# Designing a nanobody against KhpA

The nanobody covers a surface of KhpA, an RNA-binding protein from Chlamydia trachomatis serovar D, that takes in two helices, the loop between them, a neighboring strand and the chain's tail. Exposed isoleucines lie among charged residues of both signs.

Target sequence: MKEFLAYIVKNLVDKPEEVHLKEVQGTNTIIYELTVAKGDIGKIIGKEGRTIKAIRTLLVSVASRDNVKVSLEIMEER

Starting nanobody: QVQLVESGGGLVQAGGSLRLSCAASGLTSSTRSMAWFRRAPGKEREFVAAILWRSGYAYYADSVKGRFTISRDHAKNTVSLQMNSLRPEDTAVYYCAASRSYIDIDPDPDSPDVYWGQGTRVTVSA

Predicted complex (target, then binder):
Amino acid sequence: MKEFLAYIVKNLVDKPEEVHLKEVQGTNTIIYELTVAKGDIGKIIGKEGRTIKAIRTLLVSVASRDNVKVSLEIMEER
Amino acid sequence: QVQLVESGGGLVQAGGSLRLSCAASGLTSSTRSMAWFRRAPGKEREFVAAILWRSGYAYYADSVKGRFTISRDHAKNTVSLQMNSLRPEDTAVYYCAASRSYIDIDPDPDSPDVYWGQGTRVTVSA
């Protein structure tokens, strides 16, 4: 699942080398903390936020097959 | 603990402008975005605009793009919506939202990650 998400994000952004993905284990939930270059935030969000919604929908669908809850968070840095 | 209070609603003629404000209190360091949604009479709540709290990256529904501008003020813990070129179809109750993530254009209303204000009414007369 982590590799799946990383593959999608790296193909959406201008600076794939600045993509960082951290998996955090919560109580019955996996949290993915995504960092991208500041100029790439819009490519992850997409028009009207439709791209990030699609990514989240796919993650939730895949995780539900394994009876696991998943959360995706965009980490903003200065 | 998070409280969101909207203001600035009212009656305005078509073609006019209004500025909505949302005062936030109790925000935590985990707040990542704020947004405006609206609900017209007899319709479902719909996405209007969102802003990522730190970067200021903003995104809009197609129906308001170019007419509405969302902004935030870190010092005052406020988010604002400047609404220009208003149309009768913009008539709705406008809600402020705060989230620990990005704002989904079709959010789960029961999500624990999203906090909602009580709303401010905007009426646009022909």

Numbering runs sequentially along each chain and follows no antibody scheme. Every structure here is modeled, and every verdict on binding is a prediction drawn from those models, not a measurement. Each design is compared with the working design, the best so far, beginning with the starting nanobody.

## Y57N and Y102W

Q: The binder's Y57, in CDR2, rests on target I41, G42 and I45, while its Y102, in CDR3, lies against target I52 and R56. Is the Y57N and Y102W variant predicted to bind worse than the working design?

A: Yes, it is, and neither mutation is kept. No reliable pose emerges. Asparagine may cover the hydrophobic patch poorly, or tryptophan may be too bulky, but this design cannot separate the two effects.

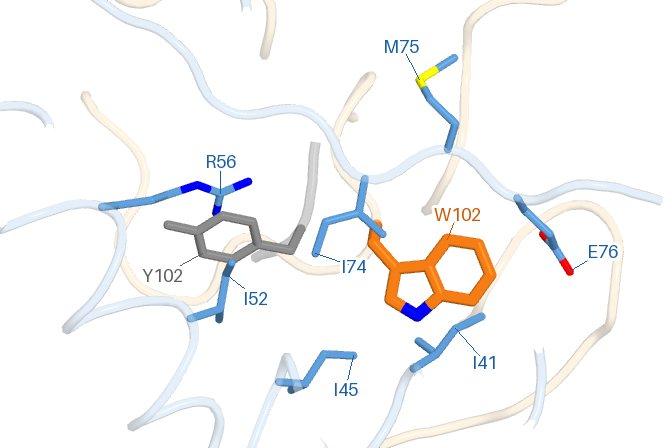
Y102W near target I45, I52, R56 and I74, with the old side chain gray, the new one orange and target residues blue. In every panel, a dashed line is a polar contact in that particular model; the discussion ignores those that don't recur across predictions.

## S101R

Q: The binder's S101, in CDR3, hydrogen-bonds to the backbone of L72 in the target's strand. Could S101R weaken the interaction?

A: Unlikely; predicted binding stays similar, and S101 remains. The arginine cannot be placed with confidence, so the contacts do not explain why this much larger residue is tolerated.

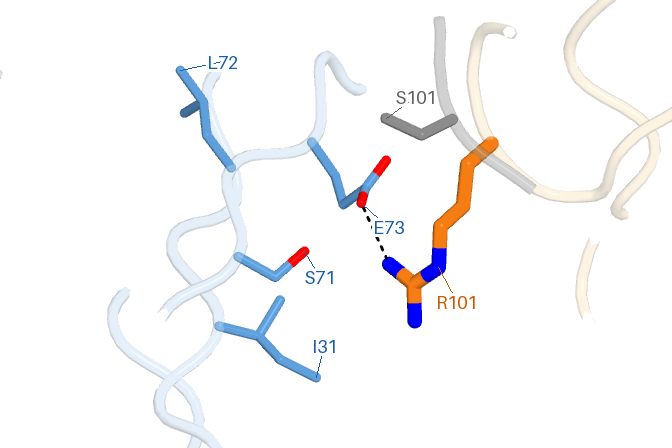
S101R with target I31, S71, L72 and E73.

## Y57F and I105L

Q: The binder's Y57 covers target I41, G42 and I45, and its I105, in CDR3, leans on target K53. Is binding preserved, improved or reduced following Y57F and I105L?

A: Preserved, by prediction, and the working design is unchanged. The new pose is uncertain, but both mutations are conservative. Phenylalanine retains the ring, which suggests that the tyrosine hydroxyl is dispensable, unless the two mutations offset each other.

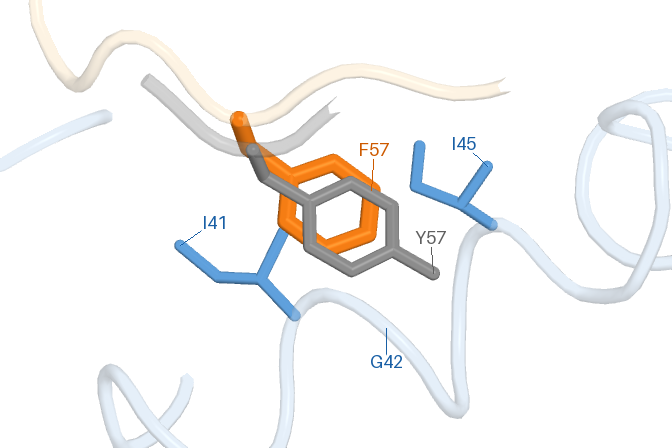
Y57F with target I41, G42 and I45.

## L52Y

Q: The binder's L52, in CDR2, sits against E76 in the target's tail. Briefly, what does L52Y do to binding?

A: It is predicted to impair it, so leucine stays. There is no dependable pose to inspect, though a plausible reason is that the larger, rigid ring does not fit the space leucine occupies.

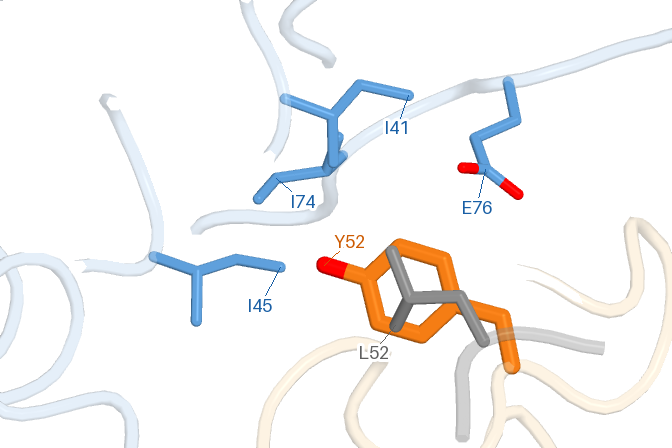
L52Y with target I41, I45, I74 and E76.

## I105S

Q: The binder's I105 touches K53 on a target helix. Does I105S leave the nanobody binding better or worse than the working design?

A: Better, in the prediction, and I105S is carried forward. S105 settles against target E48, makes a backbone-to-backbone hydrogen bond with it, and hydrogen-bonds to target R50. Elsewhere, the binder's framework residue F47 now meets E48, while its D62 loses a close like-charge approach to that glutamate. Binder S101 switches its hydrogen bond from target L72 to R56. A smaller side chain may let CDR3 sit closer to the loop between the target's helices.

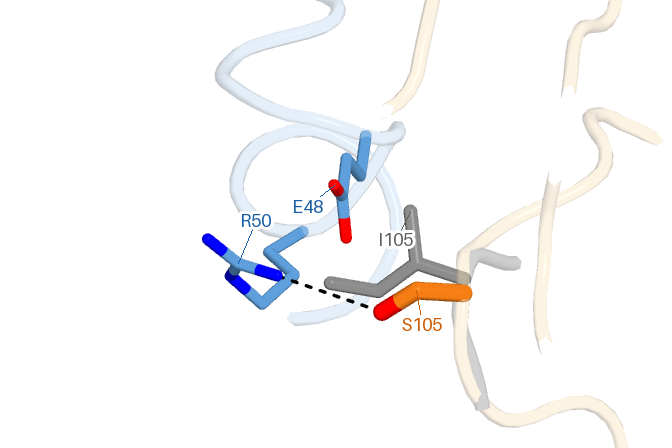
I105S with target E48 and R50, the old binder laid onto the new pose.

## D104Q

Q: The binder's D104, in CDR3, lies against target G49 and K53 and forms a salt bridge with the lysine. Is the D104Q variant worse at binding than the working design?

A: Yes, it is predicted to be far worse, and D104 stays. The model yields no trustworthy pose. Glutamine is longer and uncharged, so losing the salt bridge is a likely cause.

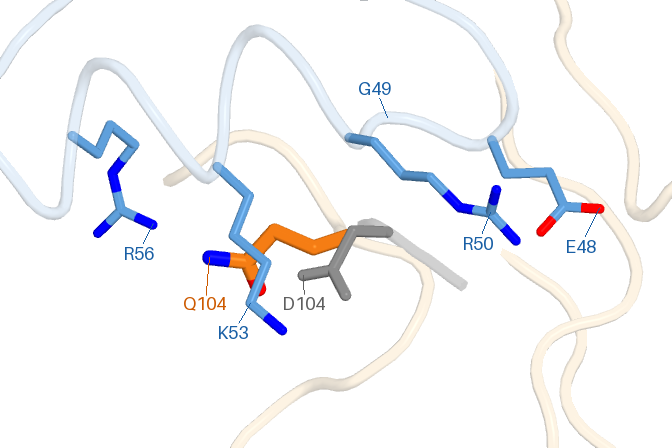
D104Q with target E48, G49, R50, K53 and R56.

## I103V and P107Q

Q: In the binder's CDR3, I103 only grazes target E48 and G49, and P107 has no lasting contact with the target. Could I103V and P107Q weaken the interaction?

A: Unlikely; they are expected to strengthen it, and both join the working design. V103 grazes the same residues, Q107 makes no steady contact, and binder D62 again comes close to the like charge of target E48. These contacts do not explain the gain. The loop's shape or flexibility may change, but neither mutation can be credited alone.

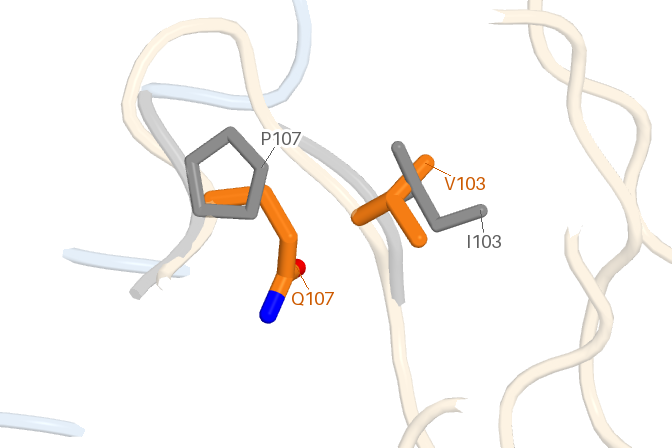
I103V and P107Q, with no target residue close enough to draw.

## R32S

Q: The binder's R32, in CDR1, rests against E73 in the target's strand and forms a salt bridge with it. Is binding preserved, improved or reduced following R32S?

A: Greatly reduced, by prediction, so R32 stays. S32 hydrogen-bonds to E73 but cannot pair charges with it. Although CDR3 gains some contacts, the binder's L52, R54 and S55 all loosen their hold on target E76. The arginine's charge and reach probably help anchor this side of the interface.

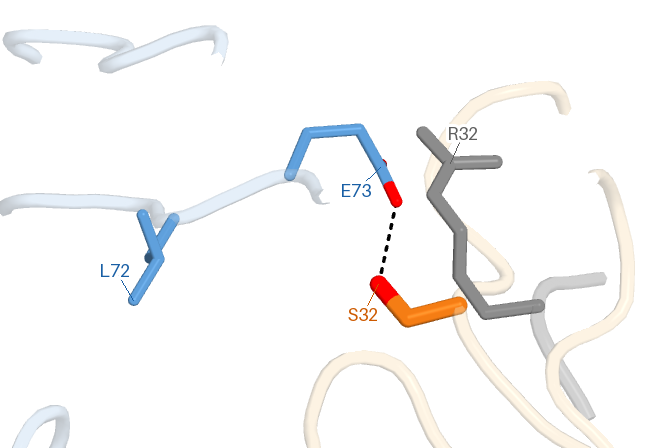
R32S with target L72 and E73.

## T31L

Q: The binder's T31, in CDR1, makes no consistent contact with the target. In brief, how does T31L affect binding?

A: It slightly improves predicted binding and is carried forward. L31 has no consistent target contact either, so the interface offers no direct explanation.

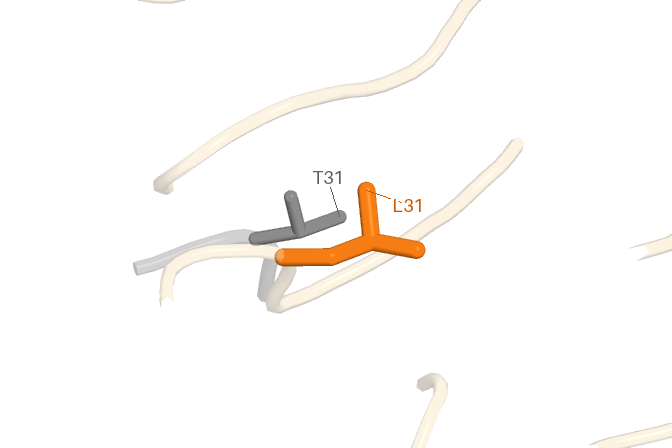
T31L, with no target residue near enough to show.

## R100Y

Q: The binder's R100, in CDR3, has no stable partner on the target. Does R100Y leave binding better or worse than in the working design?

A: Neither; computed binding looks about equal, and R100 remains. Y100 also finds no stable partner, though binder S105 adds a hydrogen bond to target E48. Position 100 probably tolerates the swap because it contributes little directly to the interface.

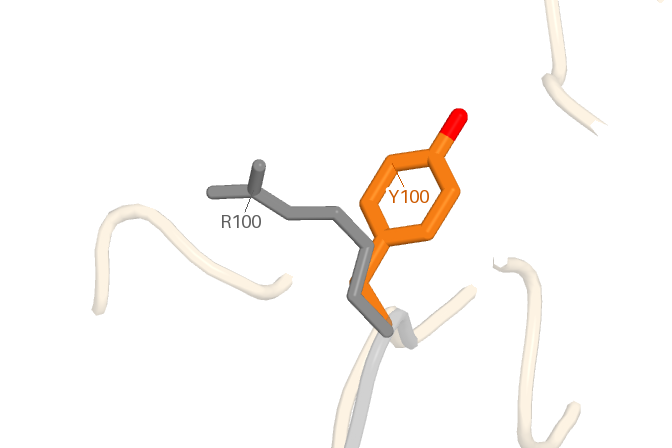
R100Y, with no target residue close enough to draw.

## S33T

Q: The binder's S33 follows R32 in CDR1 and does not steadily touch the target. Is the S33T variant worse at binding than the working design?

A: No, it is predicted to be slightly better, and it becomes the working design. T33 gains no steady contact to account for this. Its extra methyl group might help brace CDR1, but that is conjecture.

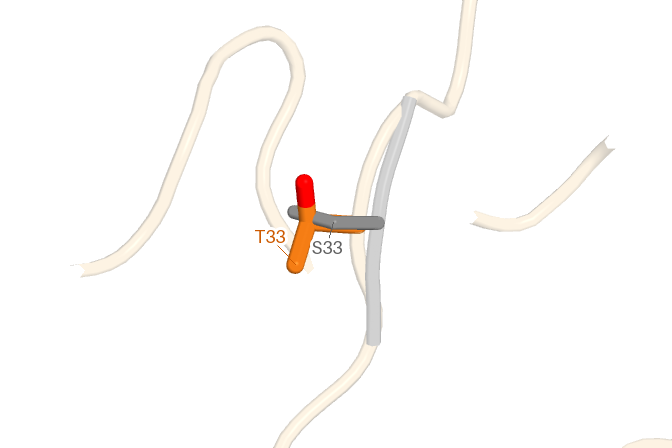
S33T, with no target residue near enough to show.

## W53N and Y57G

Q: In the binder's CDR2, W53 just brushes target E76, while Y57 covers target I41, G42 and I45. Could W53N and Y57G weaken the interaction?

A: Yes, they are predicted to weaken it sharply, and both are dropped. No pose is convincing. Glycine removes the ring that covers the hydrophobic patch, a possible cause that fits the earlier designs containing Y57N and Y57F. Position 57 never changes alone, however, and losing W53 could also disturb the loop.

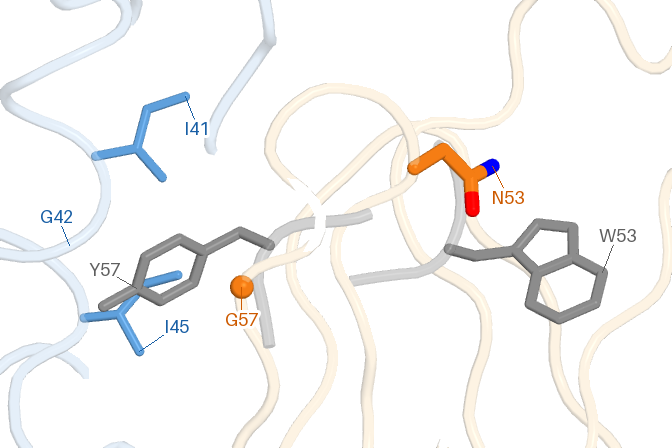
Y57G and W53N with target I41, G42 and I45.

## S105P

Q: The binder's S105 rests on target E48, shares a backbone hydrogen bond with it and hydrogen-bonds to target R50. Is binding preserved, improved or reduced following S105P?

A: Preserved, in the model, and serine stays. P105 lies against E48 and R50 without those hydrogen bonds. Some packing is also lost between binder R32 and target E73, and between binder D104 and target G49. Since proline does about as well, the earlier gain from I105S may owe more to compact size and closeness to the target's loop than to hydrogen bonding.

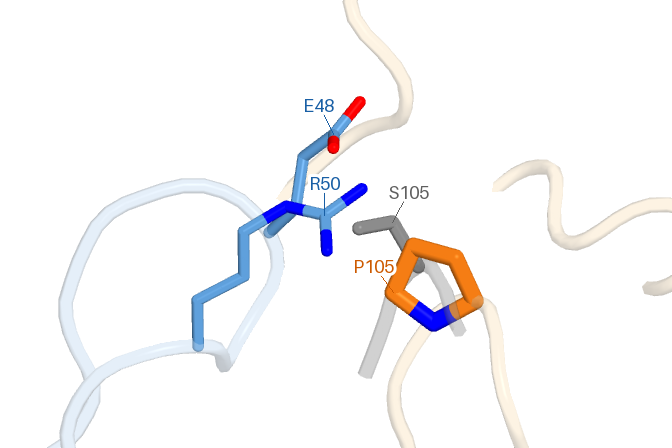
S105P with target E48 and R50.

## D106Y

Q: The binder's D106, in CDR3, hydrogen-bonds through its own backbone to target K53. Briefly, what does D106Y do to binding?

A: It is predicted to impair it severely, so D106 stays. The new pose is unresolved, and a backbone contact does not itself explain why the side chain matters. Aspartate may support the loop's shape or supply negative charge near the target's basic helix, or tyrosine may simply be too large.

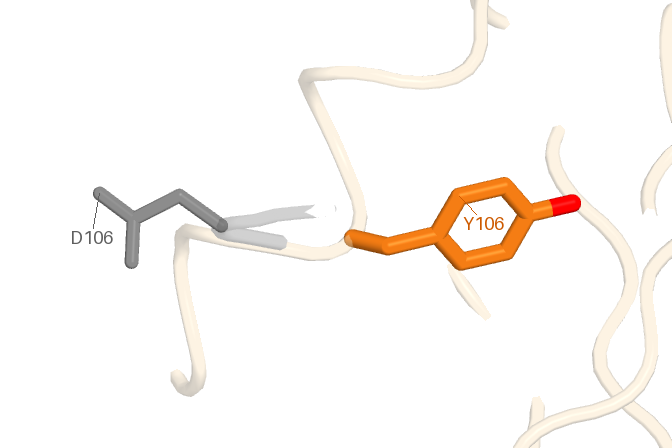
D106Y, with the old binder laid onto the new pose and no target residue close enough to draw.

## Y102V and D104A

Q: The binder's Y102 now lies against target I52 and I74 and hydrogen-bonds to the I74 backbone. Its D104 touches target G49 and forms a salt bridge with K53. Do Y102V and D104A leave binding better or worse than in the working design?

A: Far worse, by prediction, and neither is kept. V102 touches target I45, I52 and I74 and bonds through its backbone to R56, but the hydrogen bond to I74 is gone. A104 still meets G49 and K53 without pairing charges, and the salt bridge between binder R32 and target E73 also disappears. Lost charge pairing is a likely contributor, given D104Q and R32S, although the share due to Y102V is unknown.

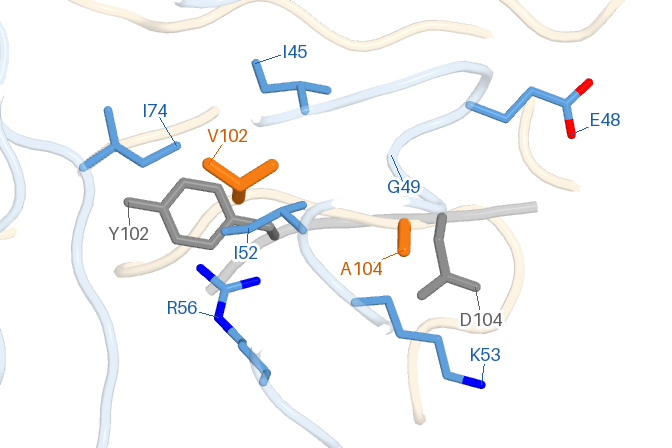
Y102V and D104A with target I45, G49, I52, K53, R56 and I74.

## The final design

The best design overall carries T31L, S33T, I103V, I105S and P107Q. It is predicted to bind far better than the starting nanobody, and its interface is modeled with moderate confidence.

Final sequence: QVQLVESGGGLVQAGGSLRLSCAASGLTSSLRTMAWFRRAPGKEREFVAAILWRSGYAYYADSVKGRFTISRDHAKNTVSLQMNSLRPEDTAVYYCAASRSYVDSDQDPDSPDVYWGQGTRVTVSA

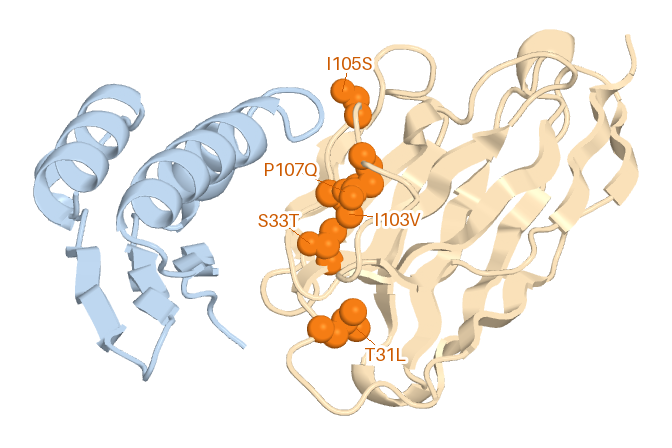
The whole final complex, with the target pale blue, the binder pale orange and side chains that differ from the start as orange spheres.

## What KhpA wants from a binder

The predictions favor complementary charges: an arginine at binder position 32 for target E73, and an aspartate at 104 for target K53. They also favor aspartate over tyrosine at 106, for less clear reasons.

The target's isoleucines appear to suit an aromatic ring at binder position 57, over I41, G42 and I45, and a tyrosine at 102, against I52 and I74, though the evidence for both comes from paired mutations. Leucine suits binder position 52, between target I45 and E76. At binder position 105, a compact serine or proline fits beside target E48 and R50. Further predicted gains come from residues with little or no target contact: I103V with P107Q and, slightly, T31L and S33T.

The predictions argue against neutralizing binder positions 32 or 104, putting a bulky ring at 52 or 106, and probably against stripping the ring from 57.